Interviewer: A tryptophan sits on a helix at this site, among histidines, arginines and lysines. The target is a DUF4031 domain-containing protein from Micromonosporaceae, possibly just one domain of it, and the binder is a 77-residue minibinder.

The target sequence is MSVYVDNARIPARVNRINGRWSHLTADTVEELNAFAARLGLRPEWFQTCKRKCHSTMPCVHWHYDVTDSKRTEAIAAGAQPIDLRTWAEITKARREAAARTTA

The starting binder is MSEQMFKYLKKNAKKNLSKAELNYMAQLLEAYYLENGYDENEPEFRKIARKFLKLMKKQGVKKDFSSEFEKFLKSLQ

Predicted structure:
Amino acid sequence: MSVYVDNARIPARVNRINGRWSHLTADTVEELNAFAARLGLRPEWFQTCKRKCHSTMPCVHWHYDVTDSKRTEAIAAGAQPIDLRTWAEITKARREAAARTTA
Amino acid sequence: MSEQMFKYLKKNAKKNLSKAELNYMAQLLEAYYLENGYDENEPEFRKIARKFLKLMKKQGVKKDFSSEFEKFLKSLQ
């Protein structure tokens, strides 16, 4: 299994929806987008972080934001539930891998 | 999302928090640090982290953090 959904549940308003939001991600962008499409997520909801990554390396924080109900659907469809620390470690590993290829 | 996480941390650094809320905020603080490959020279994050660390000590909240984050927190004191 190569798709993950965390338990961040950050209270926020995203796309005019108030909710608790978690990160859906995967081993590759291709796997993430294919999985997201199967869940009915729209491609324009794909998120990147521009601030830290934007000038020198590709974004490593790519994900979809999901509410608690969509998180439940993702798990039922095969996404691995992870905690927020594991989400952060995934992005750290991506950053470290990117650094190795430029060194 | 890192921006949403940081905004939520910043907003809640100004509030009276329950122990449960503070424990949740501590989890977000650690994740933000680890997620961003923290630059120790980011003064705004350091300021926020110090505020939460002080609140945790005042309210008696203990949390097991990763060794990397524990090392960072010690550097703030």

How do they meet?

Designer: Every structure and every verdict on binding here comes from computation, not experiment. The binder's second helix lies against that tryptophan, the target's Trp87, and nearby Leu84, Arg85 and Ala88. The binder's opening residues cover the target's Ile10, Pro11, Trp21 and His23. Each mutant is compared with the incumbent, the best design so far, and swaps are always in the binder.

Interviewer: What happens with Met1→Arg + Tyr8→Met?

Designer: The calculation disfavors it. Met1 originally rests against the target's Trp21, His23 and Asp65, and Tyr8 against its Ile10 and Pro11. The mutant cannot be placed reliably, so its contacts are unknown. Disturbing both packing sites may be too much.

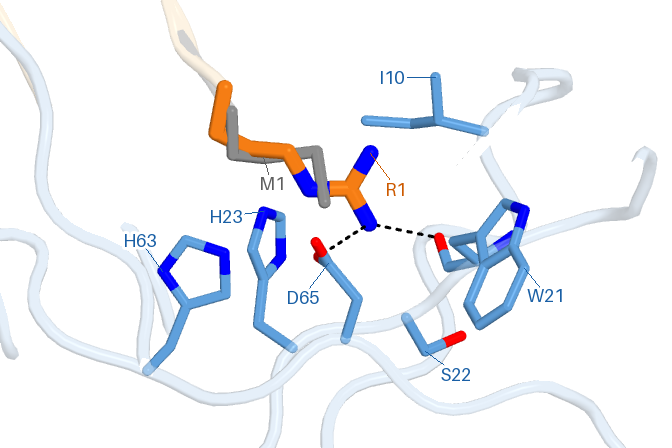
Met1→Arg near the target's Trp21, His23 and Asp65, with the old side chain gray, the new one orange and target residues blue. Each close-up shows one of several predicted models, with close polar atoms joined by dashes; the text follows the consensus of the predictions, so the two can differ.

Interviewer: And Glu30→Asp + Glu42→Gln?

Designer: The calculation has no real preference. The shorter Asp30 keeps the salt bridge to the target's Arg85, so either acid seems to reach. Gln42 gives up only a marginal contact with the target's Arg51. The incumbent stays.

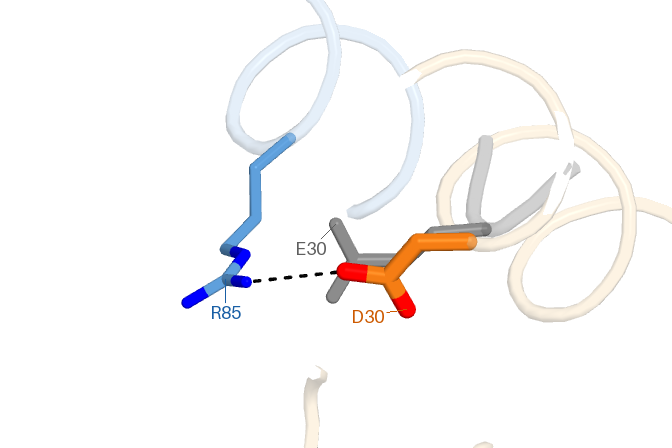
Glu30→Asp beside the target's Arg85.

Interviewer: What about Tyr8→Phe + Leu34→Tyr + Gly37→Glu?

Designer: That is disfavored. Phe8 retains the packing, Tyr34 stays against the target's Ala88 and adds a backbone hydrogen bond to its His61, and Glu37 forms a salt bridge with its Arg95. However, the binder's Met1 loses the target's His23, and its Glu35 loses a backbone bond to Arg95. The gains may come at the expense of the existing fit.

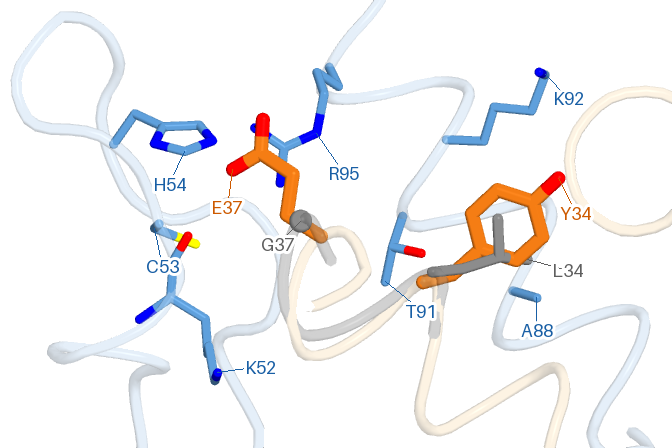
Gly37→Glu and Leu34→Tyr near the target's His54, Ala88 and Arg95, with the old binder laid onto the new pose.

Interviewer: How does Met1→Gln + Tyr24→Leu + Asp64→Leu fare?

Designer: It is disfavored too, and its placement is uncertain. It replaces Met1 with a more polar side chain and removes Tyr24, which hydrogen-bonds to the target's backbone at Ala8 and Arg9. Leucine's side chain cannot do that. Asp64 only grazed the target's Arg85, but no swap is isolated.

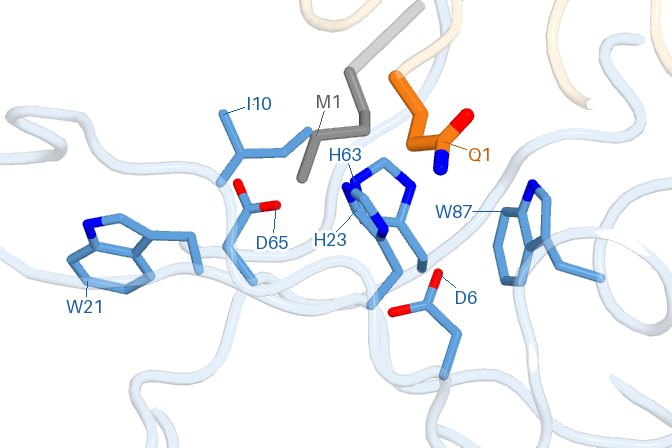
Met1→Gln near the target's Trp21, His23, His63 and Asp65.

Interviewer: And Gln4→Glu + Asp39→Glu + Lys71→Glu?

Designer: The calculation is indifferent. Glu4 settles against the target's Ala12, and the longer Glu39 reaches its Arg95 for a salt bridge, where both predecessors had only faint contacts. Position 71 stays off the interface. These additions bring no clear predicted gain.

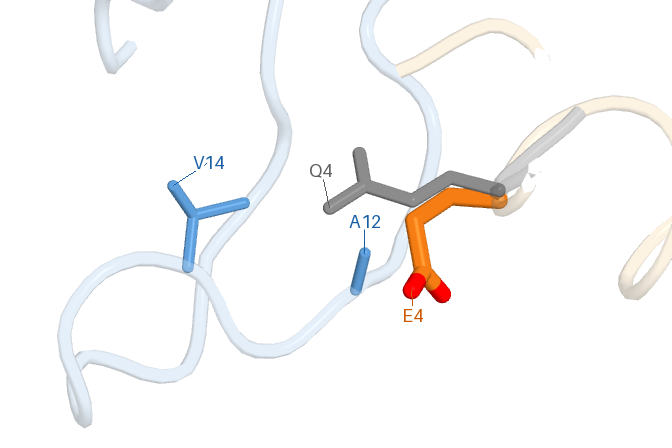
Gln4→Glu beside the target's Ala12 and Val14.

Interviewer: What does Tyr24→His + Tyr32→Trp do?

Designer: It comes out about level. His24 keeps the hydrogen bond to the target's Ala8 backbone, though not to Arg9, so another ring with a donor seems tolerable. Trp32 merely brushes the target's Lys52, as Tyr32 did its Arg51.

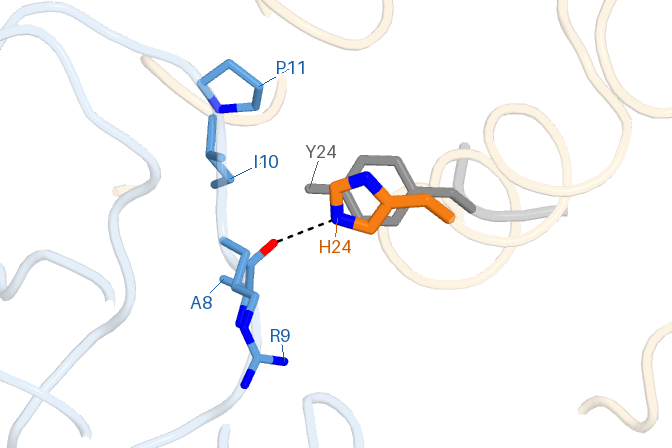
Tyr24→His beside the target's Ala8 and Arg9.

Interviewer: What about Glu35→Met + Asn36→Tyr?

Designer: The calculation strongly favors it, and it becomes the incumbent. Glu35 lay against the target's His61 and Trp87, hydrogen-bonding to the tryptophan. Met35 gives up that bond, keeps the packing and extends it to the target's Ala88. Tyr36 leans on His61, which Asn36 hardly reached.

Burying a carboxylate means stripping away its water, so a flexible nonpolar chain plausibly suits this spot better. The tyrosine adds contact too, and the swaps share the credit.

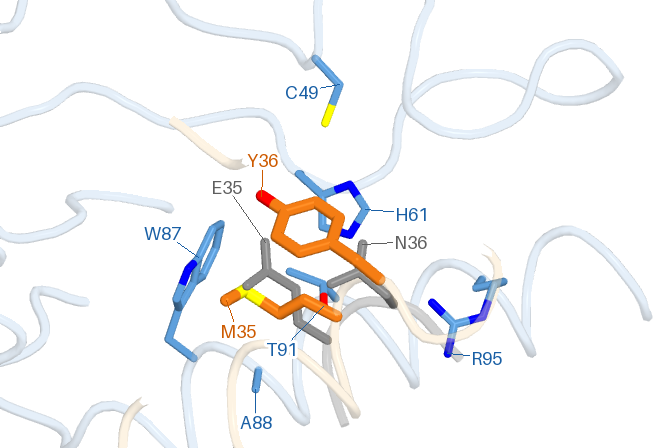
Glu35→Met and Asn36→Tyr near the target's His61, Trp87 and Ala88.

Interviewer: On that background, what of Tyr24→Asp + Asp64→Val?

Designer: It is disfavored. Asp24 loses the bonds to the target's Ala8 and Arg9, and Val64 loses a backbone hydrogen bond to its Arg85. Aspartate is short and normally cannot donate a hydrogen bond, which may explain why it does not substitute as histidine did.

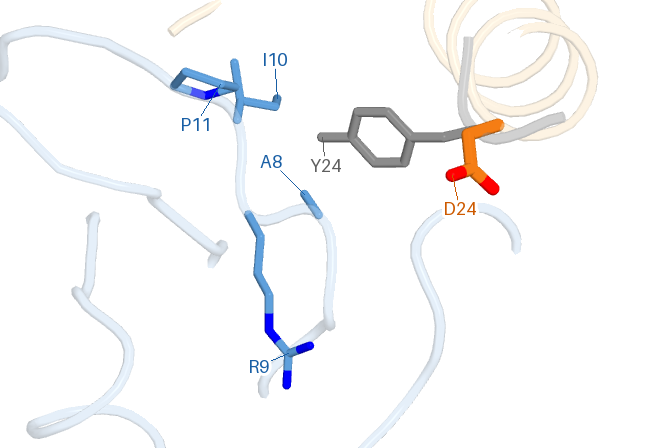
Tyr24→Asp near the target's Ala8 and Arg9.

Interviewer: And Leu28→Arg + Glu68→Arg?

Designer: This mutant is heavily disfavored. Arg28 trades packing against the target's Ile10 and Leu84 for a hydrogen bond to its Ala8 backbone, while the binder's Tyr24 loses its own bonds. Arg68 replaces a salt bridge to the target's Lys92 with a close like charge. Lost packing and repulsion probably both contribute.

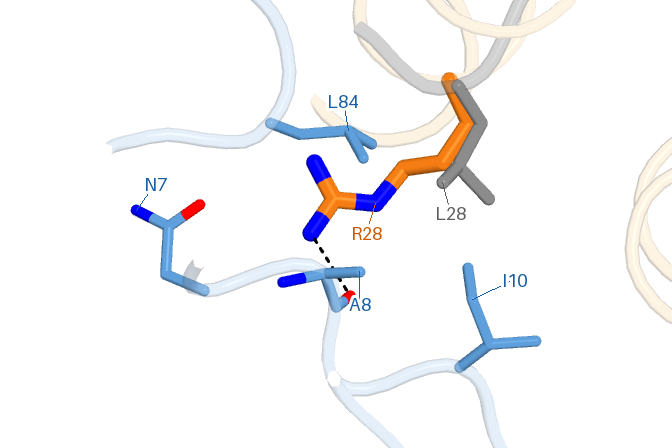
Leu28→Arg among the target's Ala8, Ile10 and Leu84.

Interviewer: How about Glu30→Lys + Glu40→Arg?

Designer: The calculation disfavors it by a wide margin. In the incumbent, Glu30 pairs with the target's Arg85 and Glu40 with its Lys52. Neither replacement holds a contact, and the binder's Met35 slips off the target's His61. Positive partners seem to call for acids.

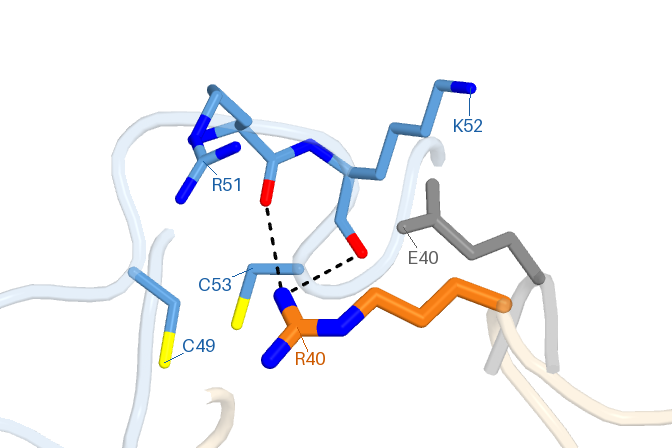
Glu40→Arg near the target's Arg51 and Lys52.

Interviewer: What comes of Gly37→Glu + Asp39→Glu + Leu55→Lys?

Designer: It is disfavored. Glu37 gains contact with the target's His54 and a salt bridge to its Arg95, while positions 39 and 55 make no lasting contact before or after. The contacts don't explain the decline.

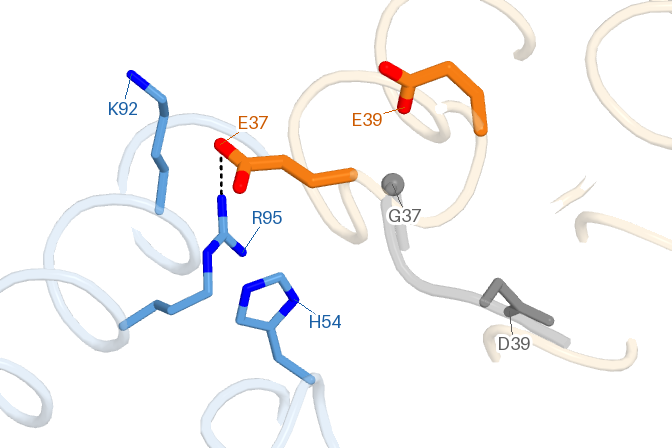
Gly37→Glu and Asp39→Glu near the target's His54, Lys92 and Arg95.

Interviewer: And Asn23→Phe + Leu28→Ile + Gly37→Glu?

Designer: It is neither favored nor disfavored. Position 23 remains off the interface, Ile28 keeps the target's Leu84 but loses its Ile10, and Glu37 again pairs with its Arg95. That bridge has yet to accompany a predicted improvement, so the incumbent stays.

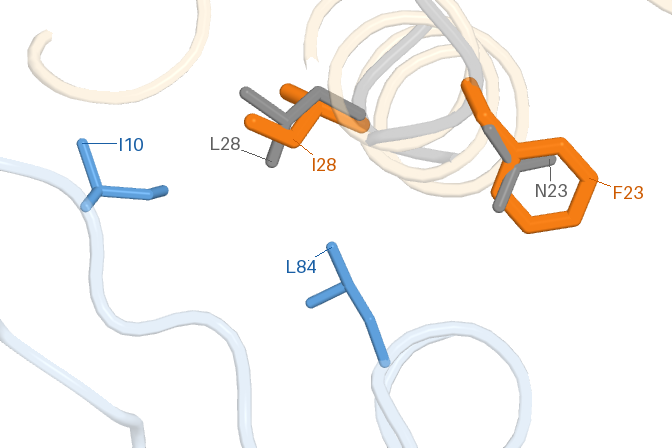
Leu28→Ile and Asn23→Phe, shown with the target's Ile10 and Leu84.

Interviewer: What happens with Leu28→Phe + Tyr36→Asn?

Designer: The calculation disfavors it. The larger Phe28 adds the target's Ala8 to its contacts, but the binder's Tyr24 loses its bond to the target's Arg9. Asn36 only skims the His61 that tyrosine covered. This fits a useful role for Tyr36, although crowding at 28 could also be responsible.

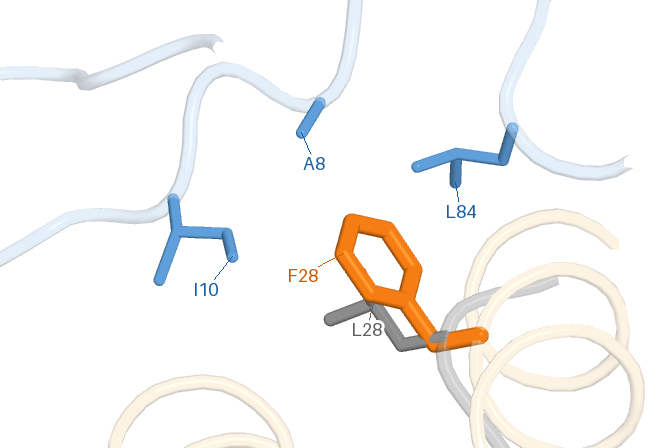
Leu28→Phe among the target's Ala8, Ile10 and Leu84.

Interviewer: What about Lys63→Asp + Phe65→Asp + Ser66→Tyr?

Designer: It is strongly disfavored. Removing Lys63 relieves a like-charge approach to the target's Arg85, but none of the new residues engages the target. The binder also loses Asp64's backbone bond to Arg85 and Glu68's salt bridge to the target's Lys92. Perhaps the loop rearranges, since Phe65 may support the binder's own fold.

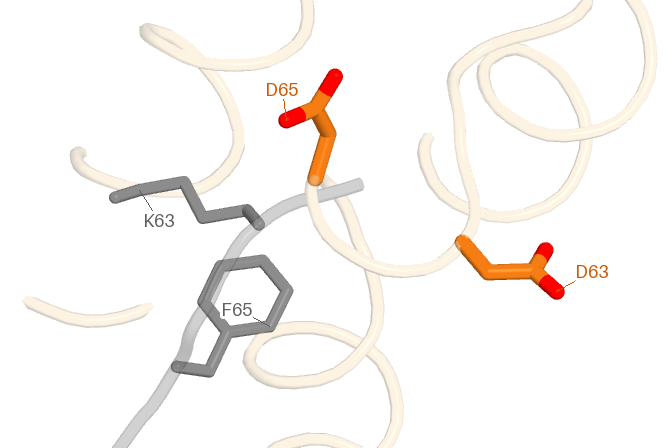
Lys63→Asp and Phe65→Asp, with the old binder laid onto the new pose and no target residue close enough to draw.

Interviewer: And Asn16→Asp + Gln27→Glu + Leu28→Ile?

Designer: This one is favored by the calculation and takes over as incumbent. Asp16 stays off the interface, Glu27 grazes the target's Leu84 as glutamine did, and Ile28 touches its Ile10 and Leu84 more lightly than leucine. The binder's Tyr36 gains the target's Lys52, but that also happened in disfavored mutants, so the contacts explain little. Extra negative charge may complement this basic site.

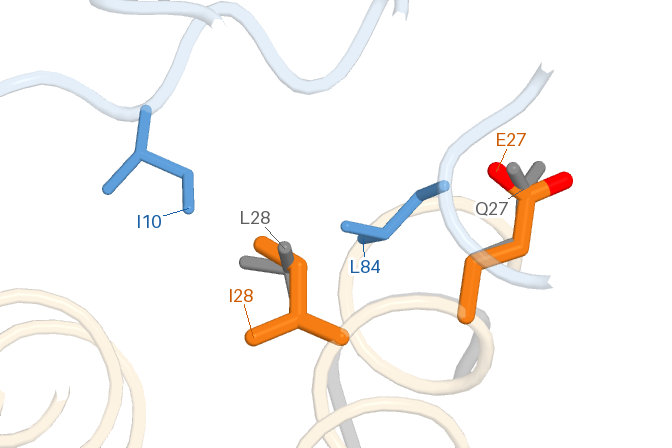
Leu28→Ile and Gln27→Glu near the target's Ile10 and Leu84.

Interviewer: How does Ser2→Lys + Glu27→Phe + Tyr36→Lys compare?

Designer: It is sharply disfavored, with no dependable binding arrangement. Ser2 and Glu27 had only slight contacts, whereas Tyr36 lay against the target's Cys49, Lys52 and His61. Losing that ring and adding lysines near Lys52 is a plausible cause, though an inference.

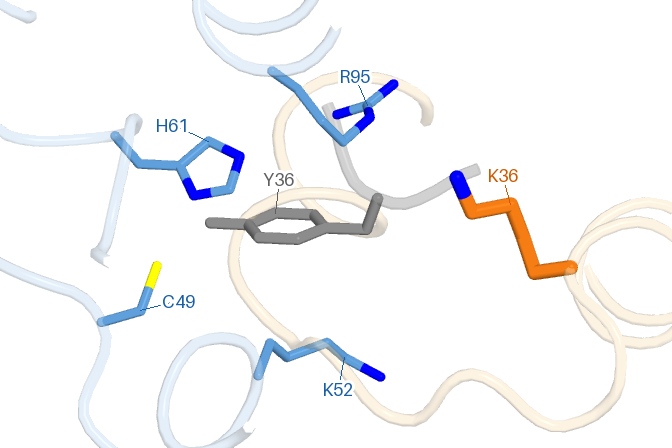
Tyr36→Lys near the target's Cys49, Lys52 and His61, with the mutant laid onto the earlier design's pose.

Interviewer: Which design is best overall?

Designer: The one carrying Asn16→Asp + Gln27→Glu + Leu28→Ile + Glu35→Met + Asn36→Tyr. It is strongly favored over the start, and its predicted interface is confident.

Its sequence is MSEQMFKYLKKNAKKDLSKAELNYMAEILEAYYLMYGYDENEPEFRKIARKFLKLMKKQGVKKDFSSEFEKFLKSLQ

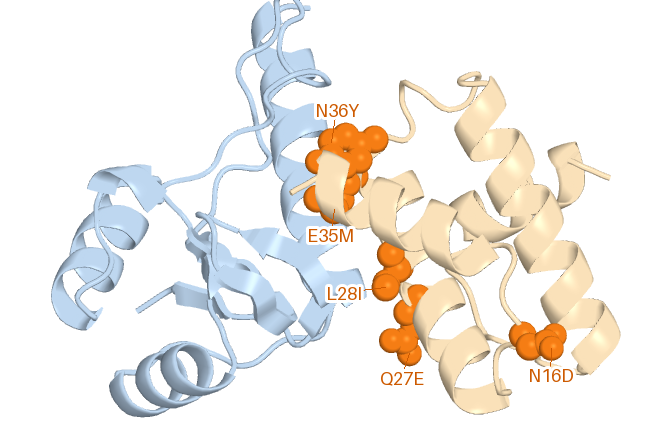
The whole final complex, with the target pale blue, the binder pale orange and the side chains that differ from the start as orange spheres.

Interviewer: So what does this target want from a binder?

Designer: The predictions favor a nonpolar side chain at binder position 35, against the target's His61, Trp87 and Ala88, together with an aromatic ring at 36, against its Cys49, Lys52 and His61. The favored designs keep Met1, Met5 and Tyr8 over the target's strands, Ala31 and Leu34 along its helix, and leucine or isoleucine at 28. Position 24 appears to need a donor that reaches the target's Ala8 backbone, such as tyrosine or histidine.

Around that core, they favor acids: at 30 for the target's Arg85, at 68 for its Lys92, and at 39 or 40 for its Lys52. They argue against adding positive charge opposite those residues, putting arginine or phenylalanine at 28, or rebuilding the binder's loop around Phe65. An extra salt bridge to the target's Arg95 shows no predicted benefit. Since every mutant combines swaps, these preferences are firmer for the combinations than for any single residue.